Student: How does a nanobody grip a site where several glutamates lie beside small hydrophobic side chains and exposed backbone? The target is the bacterial flavoprotein WrbA.

Target: MNARKRLLIVFHSQTGNTARLAEAVLRGAQRVEETDTELKRAFDTRSEDLLVSDGVLLGTPENFGYMSGALKDFFDRTYYACEGKLVGMPYAVFISAGNDGRGAVREIGRIANGYRWKSVAEALIVRNPIKDENLLAAEELGEAMAAGLAMGIF

Starting nanobody: QVQLQESGGGLVQAGGSLRLSCTTSGFTGDPPYLSWFRQAPGEEREFVGEINARGGSTRYADSVKGRFTISRDNAKNTFYLQMNSLKTEDTAVYYCARGFARIRDSGGGRVYYPWGQGTQVTVSS

Tutor: It has to cover the nonpolar surface without leaving buried polar groups unpaired. Every effect on binding here is judged by computer from a predicted interface, so neither structures nor outcomes are measured. Numbering runs sequentially along each chain, not by an antibody scheme. All replacements are in the binder, and each mutant is built on and compared with the incumbent, the best design so far.

Student: Take phenylalanine 100 to aspartate, isoleucine 103 to proline, tyrosine 112 to tryptophan and tyrosine 113 to phenylalanine, all in CDR3.

Tutor: Phe100 lies on the target helix at Glu140, Glu143 and Ala144, and Ile103 fills a target pocket of Val120, Ala121, Ala144, Met145 and Phe154. Tyr113 covers target Ala147 and Met151, the latter grazed by Tyr112. The mutant ranks far worse, with no reliable pose. Aspartate among glutamates and proline in the pocket are both plausible causes.

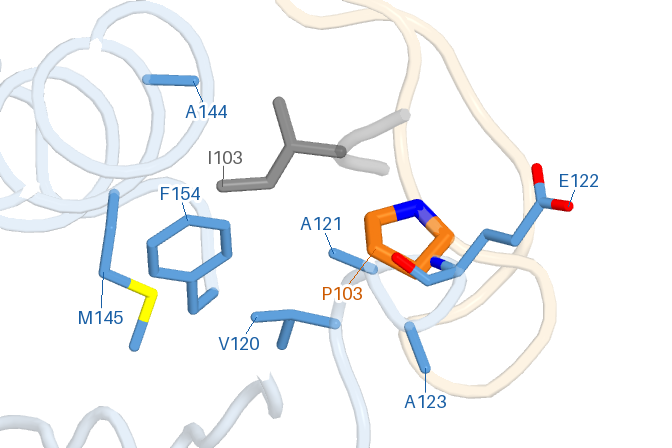
Isoleucine 103 (gray) to proline (orange), laid onto the earlier pose, with target residues including Val120 and Phe154 in blue. Dashes in these pictures mark polar contacts in a single prediction; a bond that most other predictions lack is treated as absent in the text.

Student: What about phenylalanine 100 to arginine, isoleucine 103 to leucine, serine 106 to isoleucine and tyrosine 113 to alanine?

Tutor: Besides three of those packing residues, this alters Ser106, whose backbone pairs with that of target Ile153. It is a much poorer predicted binder and cannot be placed with confidence. Losing two aromatic rings may remove too much packing.

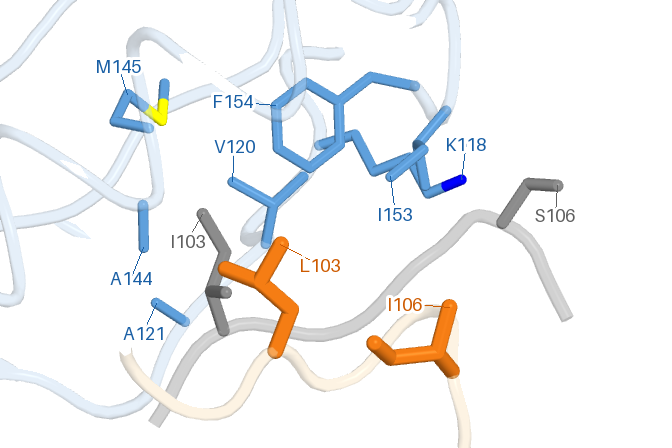
Isoleucine 103 to leucine and serine 106 to isoleucine, near target Ala144, Ile153 and Phe154.

Student: And phenylalanine 100 to isoleucine with tyrosine 112 to lysine?

Tutor: Phe100 covers the target helix, whereas Tyr112 hardly reaches the target. The pair is predicted to be very damaging, leaving the pose uncertain. I suspect the loss of Phe100, though the lysine could contribute.

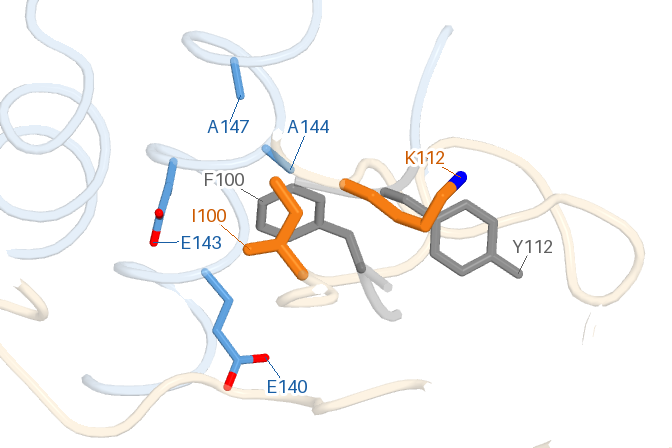
Phenylalanine 100 to isoleucine and tyrosine 112 to lysine, with target Glu140, Glu143 and Ala144.

Student: Consider threonine 28 to glutamine, phenylalanine 100 to aspartate, arginine 102 to lysine and serine 106 to glutamate.

Tutor: Thr28, in CDR1, hydrogen bonds to target Glu139. Arg102 bonds to the target backbone at Glu122 and Ala123 and leans on Leu124. This mutant is predicted to bind far worse, and no dependable pose emerges. Two added carboxylates probably suit this acidic surface poorly.

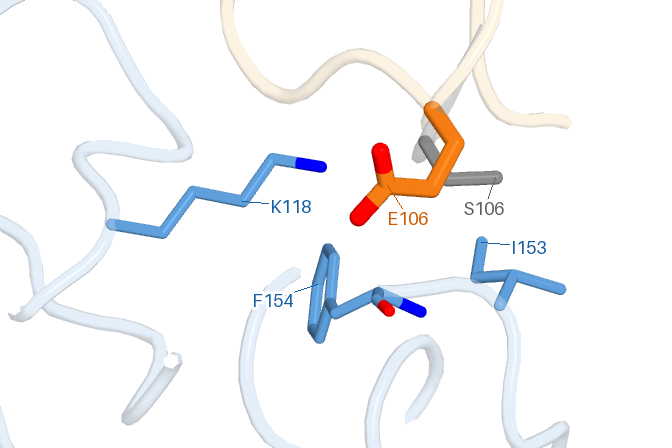
Serine 106 to glutamate, laid onto the earlier pose beside target Lys118, Ile153 and Phe154.

Student: How about proline 32 to lysine and serine 106 to arginine?

Tutor: Pro32 rests on target Glu140, and Ser106 offers only its backbone bond. The mutant ranks better and becomes the incumbent. Arg106 keeps that bond, adds one to the backbone of target Gly152, and lies against Ile153 and Phe154. Binder Arg102 also gains contact with target Ala121. Lys32 scarcely meets the target, so Arg106 is the likelier contributor.

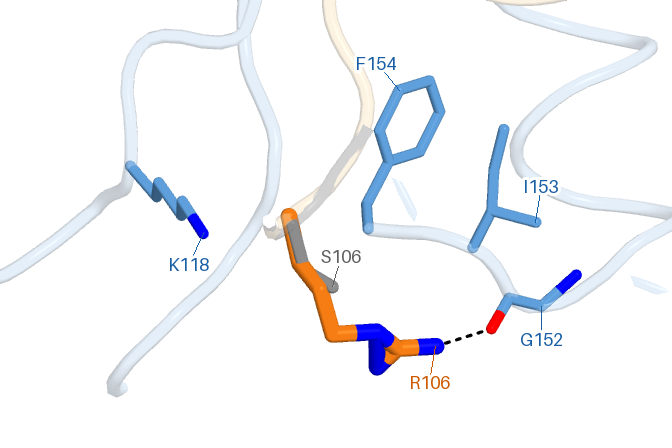
Serine 106 to arginine, with target Gly152, Ile153 and Phe154.

Student: What of alanine 101 to glycine, arginine 102 to leucine, isoleucine 103 to glycine and arginine 106 to phenylalanine?

Tutor: Ala101's backbone bonds to target Glu140, both arginines bond to target backbone, and Ile103 fills the pocket. The result is a poorer predicted binder. The pose shifts: Leu102 reaches target Phe154, Phe106 moves to target residues 119 to 122, and binder Arg104 loses its backbone pairing with target Val120. The glycines may leave the loop unanchored.

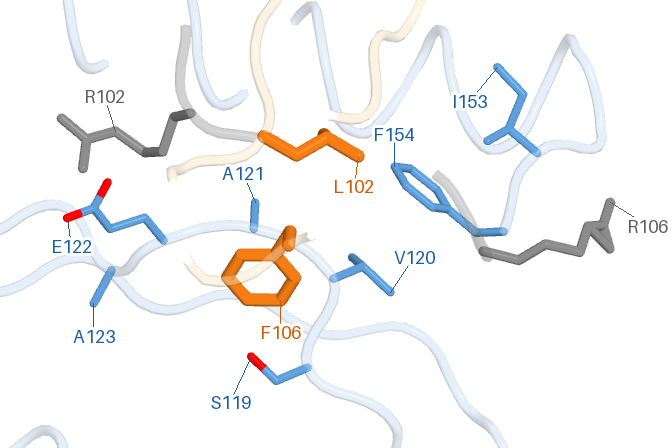
Arginine 102 to leucine and arginine 106 to phenylalanine, with target Val120, Glu122 and Phe154.

Student: And isoleucine 103 to valine alone?

Tutor: Ile103 touches the target pocket from Val120 across to Met145. Trimming it is predicted to be advantageous, and valine is carried forward. It retains target Ala121, Ala144 and Phe154 but gives up Val120 and Met145. The contacts alone don't explain the gain; perhaps the smaller side chain seats more easily.

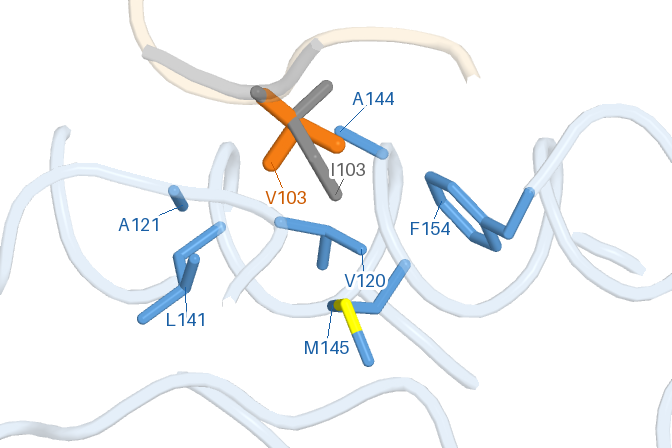
Isoleucine 103 to valine, among target Ala121, Ala144 and Phe154.

Student: Suppose we combine arginine 106 to aspartate and tyrosine 113 to phenylalanine.

Tutor: Arg106 holds the target's C-terminal residues, and Tyr113 now sits on target Val32 and Ala147. This ranks worse. Asp106 forms a salt bridge with target Lys118 but loses the bonds to the Gly152 and Phe154 backbone, while Phe113 adds target Met151. The lost bonds may outweigh both gains, though the missing hydroxyl could also matter.

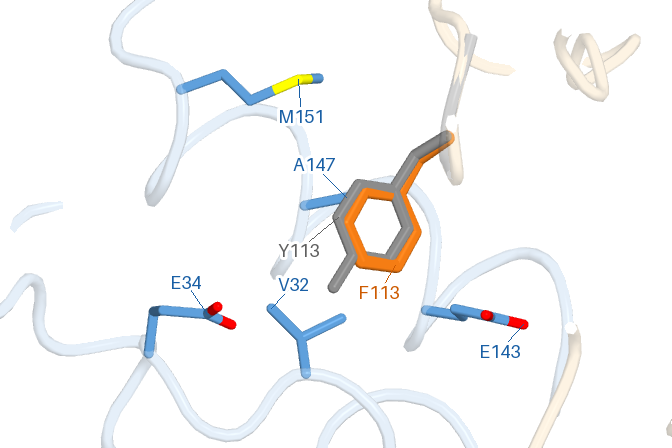
Tyrosine 113 to phenylalanine, with target Val32, Ala147 and Met151.

Student: What does arginine 102 to lysine do by itself?

Tutor: Arg102 contacts target residues 121 to 124. The replacement is predicted to be tolerated, ranking about level, so the incumbent stays. Lys102 trades those contacts for a salt bridge with target Glu122, apparently an even exchange.

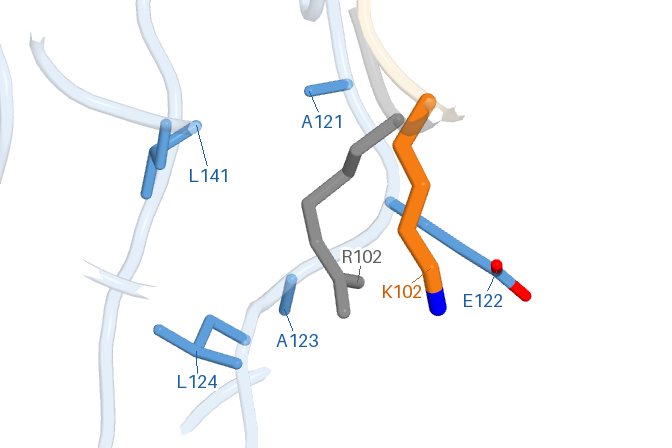
Arginine 102 to lysine, beside target Glu122, Ala123 and Leu124.

Student: Take arginine 102 to leucine, valine 103 to isoleucine, arginine 104 to isoleucine and arginine 106 to tyrosine.

Tutor: All three arginines hydrogen bond to the target, Arg104 through its backbone, and Val103 occupies the pocket. The mutant is predicted to bind much worse. Ile104 keeps the pairing with target Val120, but Leu102 and Tyr106 only pack. Lost hydrogen bonds and positive charge probably add to the cost of restoring Ile103.

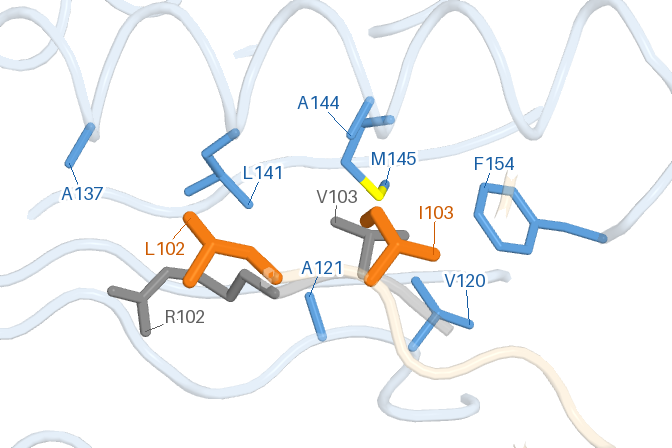
Arginine 102 to leucine and valine 103 to isoleucine, with target Leu141, Ala144 and Phe154.

Student: And glycine 29 to serine, in CDR1?

Tutor: Gly29 just brushes target Leu136. The ranking is essentially unchanged, and the incumbent remains. Ser29 settles against that leucine, a contact seemingly too small to matter.

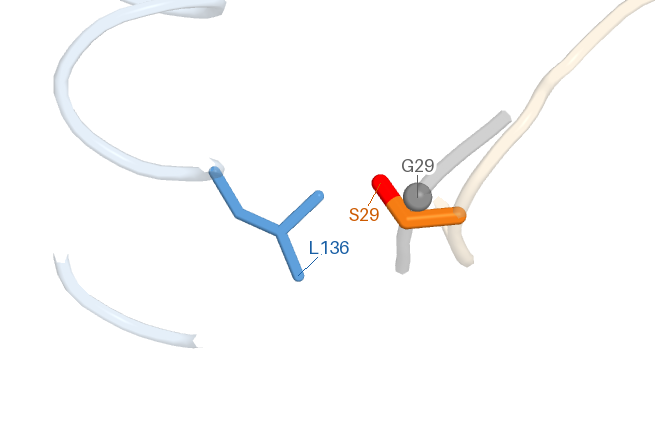
Glycine 29 to serine, beside target Leu136.

Student: What about glycine 29 to aspartate, lysine 32 to isoleucine, phenylalanine 100 to arginine and arginine 102 to leucine?

Tutor: Gly29 and Lys32 make little contact, but Phe100 covers target Glu143 and Ala144, and Arg102 bonds to target backbone. The set is predicted to be severely damaging, with no trustworthy pose. Even beside glutamates, arginine may be no substitute for the ring, although the other replacements cloud that inference.

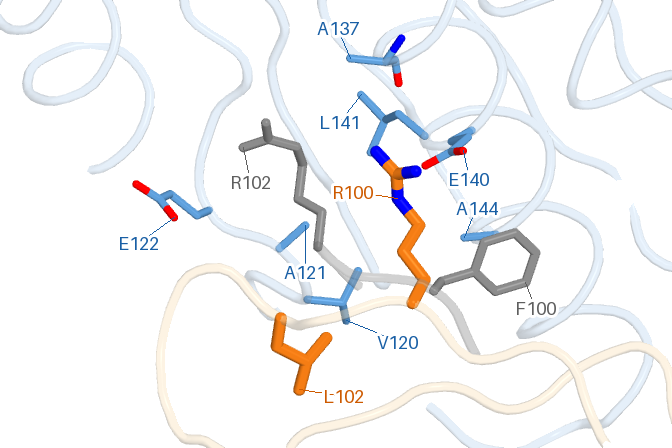
Arginine 102 to leucine and phenylalanine 100 to arginine, laid onto the earlier pose near target Glu122, Glu140 and Ala144.

Student: How do glycine 29 to serine and arginine 102 to lysine fare together?

Tutor: Gly29 is near target Leu136, and Arg102 lies along target residues 121 to 124. The pair is predicted to be tolerated, without displacing the incumbent. Lys102 again bridges to target Glu122, Ser29 makes only glancing contact, and binder Tyr113 gains a bond to target Glu34, with no evident net benefit.

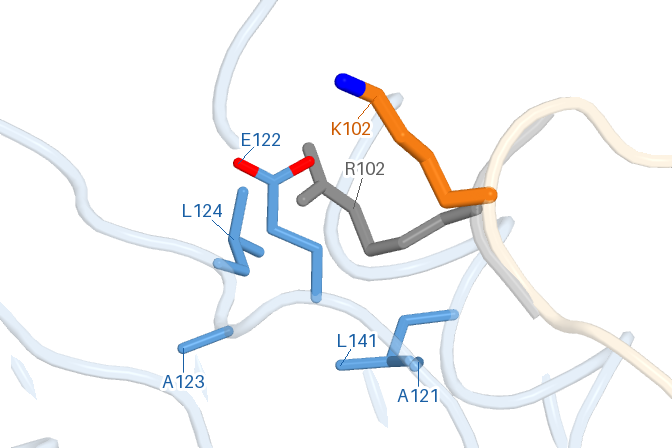
Arginine 102 to lysine, with target Ala121, Glu122 and Leu124.

Student: Consider phenylalanine 100 to isoleucine, arginine 102 to proline, valine 111 to isoleucine and tyrosine 113 to lysine.

Tutor: Val111 touches target Ile153, the two rings lie along the target helix, and Arg102 holds target backbone. This mutant ranks far worse and has no convincing placement. Both rings are gone, and proline may distort the loop.

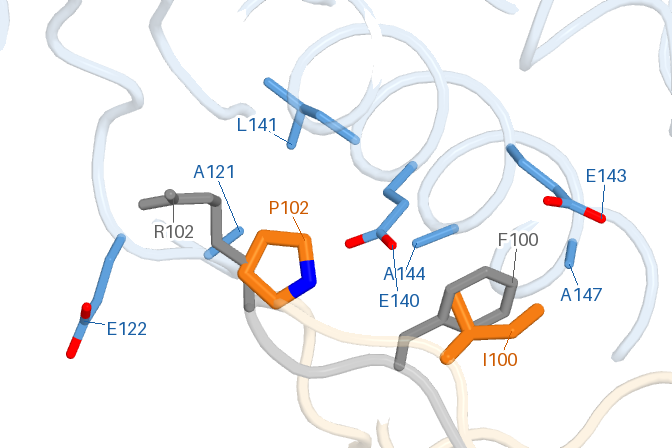
Arginine 102 to proline and phenylalanine 100 to isoleucine, with target Glu122, Glu143 and Ala144.

Student: And arginine 102 to tyrosine, valine 103 to isoleucine, arginine 104 to tyrosine and arginine 106 to isoleucine?

Tutor: The arginines bond to target backbone around the pocket holding Val103. This is a far poorer predicted binder. Yet Tyr102, Tyr104 and Ile106 pair their backbones with target Glu122, Val120 and Ile153, respectively. Such pairing apparently cannot offset the lost arginine side chains and the bulkier pocket residue.

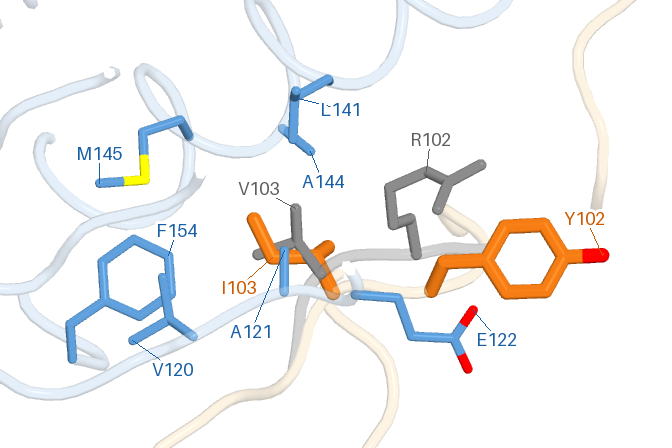
Arginine 102 to tyrosine and valine 103 to isoleucine, with target Val120, Glu122 and Phe154.

Student: What happens with valine 103 to leucine?

Tutor: Val103 nestles against target Ala121, Ala144 and Phe154. Leucine is predicted to be strongly damaging. It touches the same residues, while binder Arg102 stops packing against target Glu122. Shape is the likely issue: leucine is larger and branches farther from the backbone, so it may lift the loop.

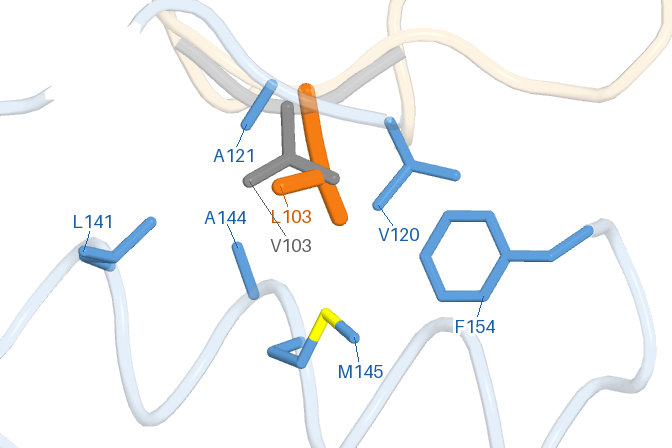
Valine 103 to leucine, among target Ala121, Ala144 and Phe154.

Student: How about glycine 29 to serine, arginine 102 to lysine, arginine 104 to phenylalanine and glycine 107 to tyrosine?

Tutor: Gly29 skims target Leu136, Arg102 and Arg104 bond to target backbone, and Gly107 has no lasting contact. The mutant is predicted to bind better and becomes the incumbent. Ser29 meets target Leu136, and Lys102 pairs backbones with target Glu122. Phe104 keeps the bond to target Val120 and adds packing on Ala121, while Tyr107 finds no steady partner. The first two replacements are neutral together, so Phe104 is a plausible source of the gain, but it is not isolated from Tyr107 or the combination.

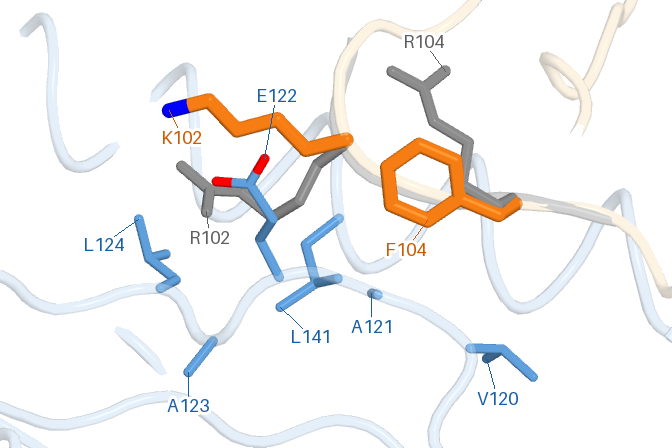
Arginine 102 to lysine and arginine 104 to phenylalanine, with target Val120, Ala121 and Glu122.

Student: Which design is best overall?

Tutor: That one, which ranks far better than the start and has a confidently predicted interface. It carries Ser29, Lys32, Lys102, Val103, Phe104, Arg106 and Tyr107.

Final nanobody: QVQLQESGGGLVQAGGSLRLSCTTSGFTSDPKYLSWFRQAPGEEREFVGEINARGGSTRYADSVKGRFTISRDNAKNTFYLQMNSLKTEDTAVYYCARGFAKVFDRYGGRVYYPWGQGTQVTVSS

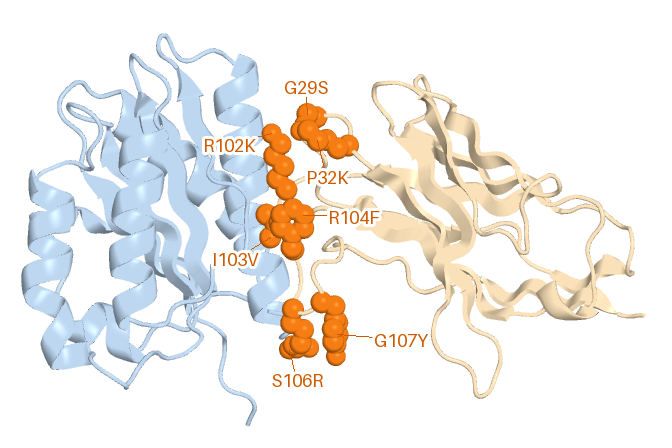
The final complex, with the target pale blue, the binder pale orange and side chains that differ from the start as orange spheres.

Student: So what does this target want from a binder?

Tutor: The predictions favor a CDR3 that pairs its backbone at 102, 104 and 106 with target Glu122, Val120 and Ile153. The clearest side-chain preference is at binder position 103, where compact valine outranks isoleucine and, by far, leucine. Position 102 accepts arginine or lysine, 104 can be aromatic, and arginine at 106 appears to suit the target's C-terminus. Along the target helix, the favored designs keep binder Phe100, Tyr113 and the salt bridge from Arg98 to target Glu143. Every mutant lacking Phe100 ranks far worse, though none changes it alone. The predictions argue against enlarging residue 103 and, on evidence from combined replacements, against removing that ring, adding acidic side chains or stripping the positive charge from both 102 and 106.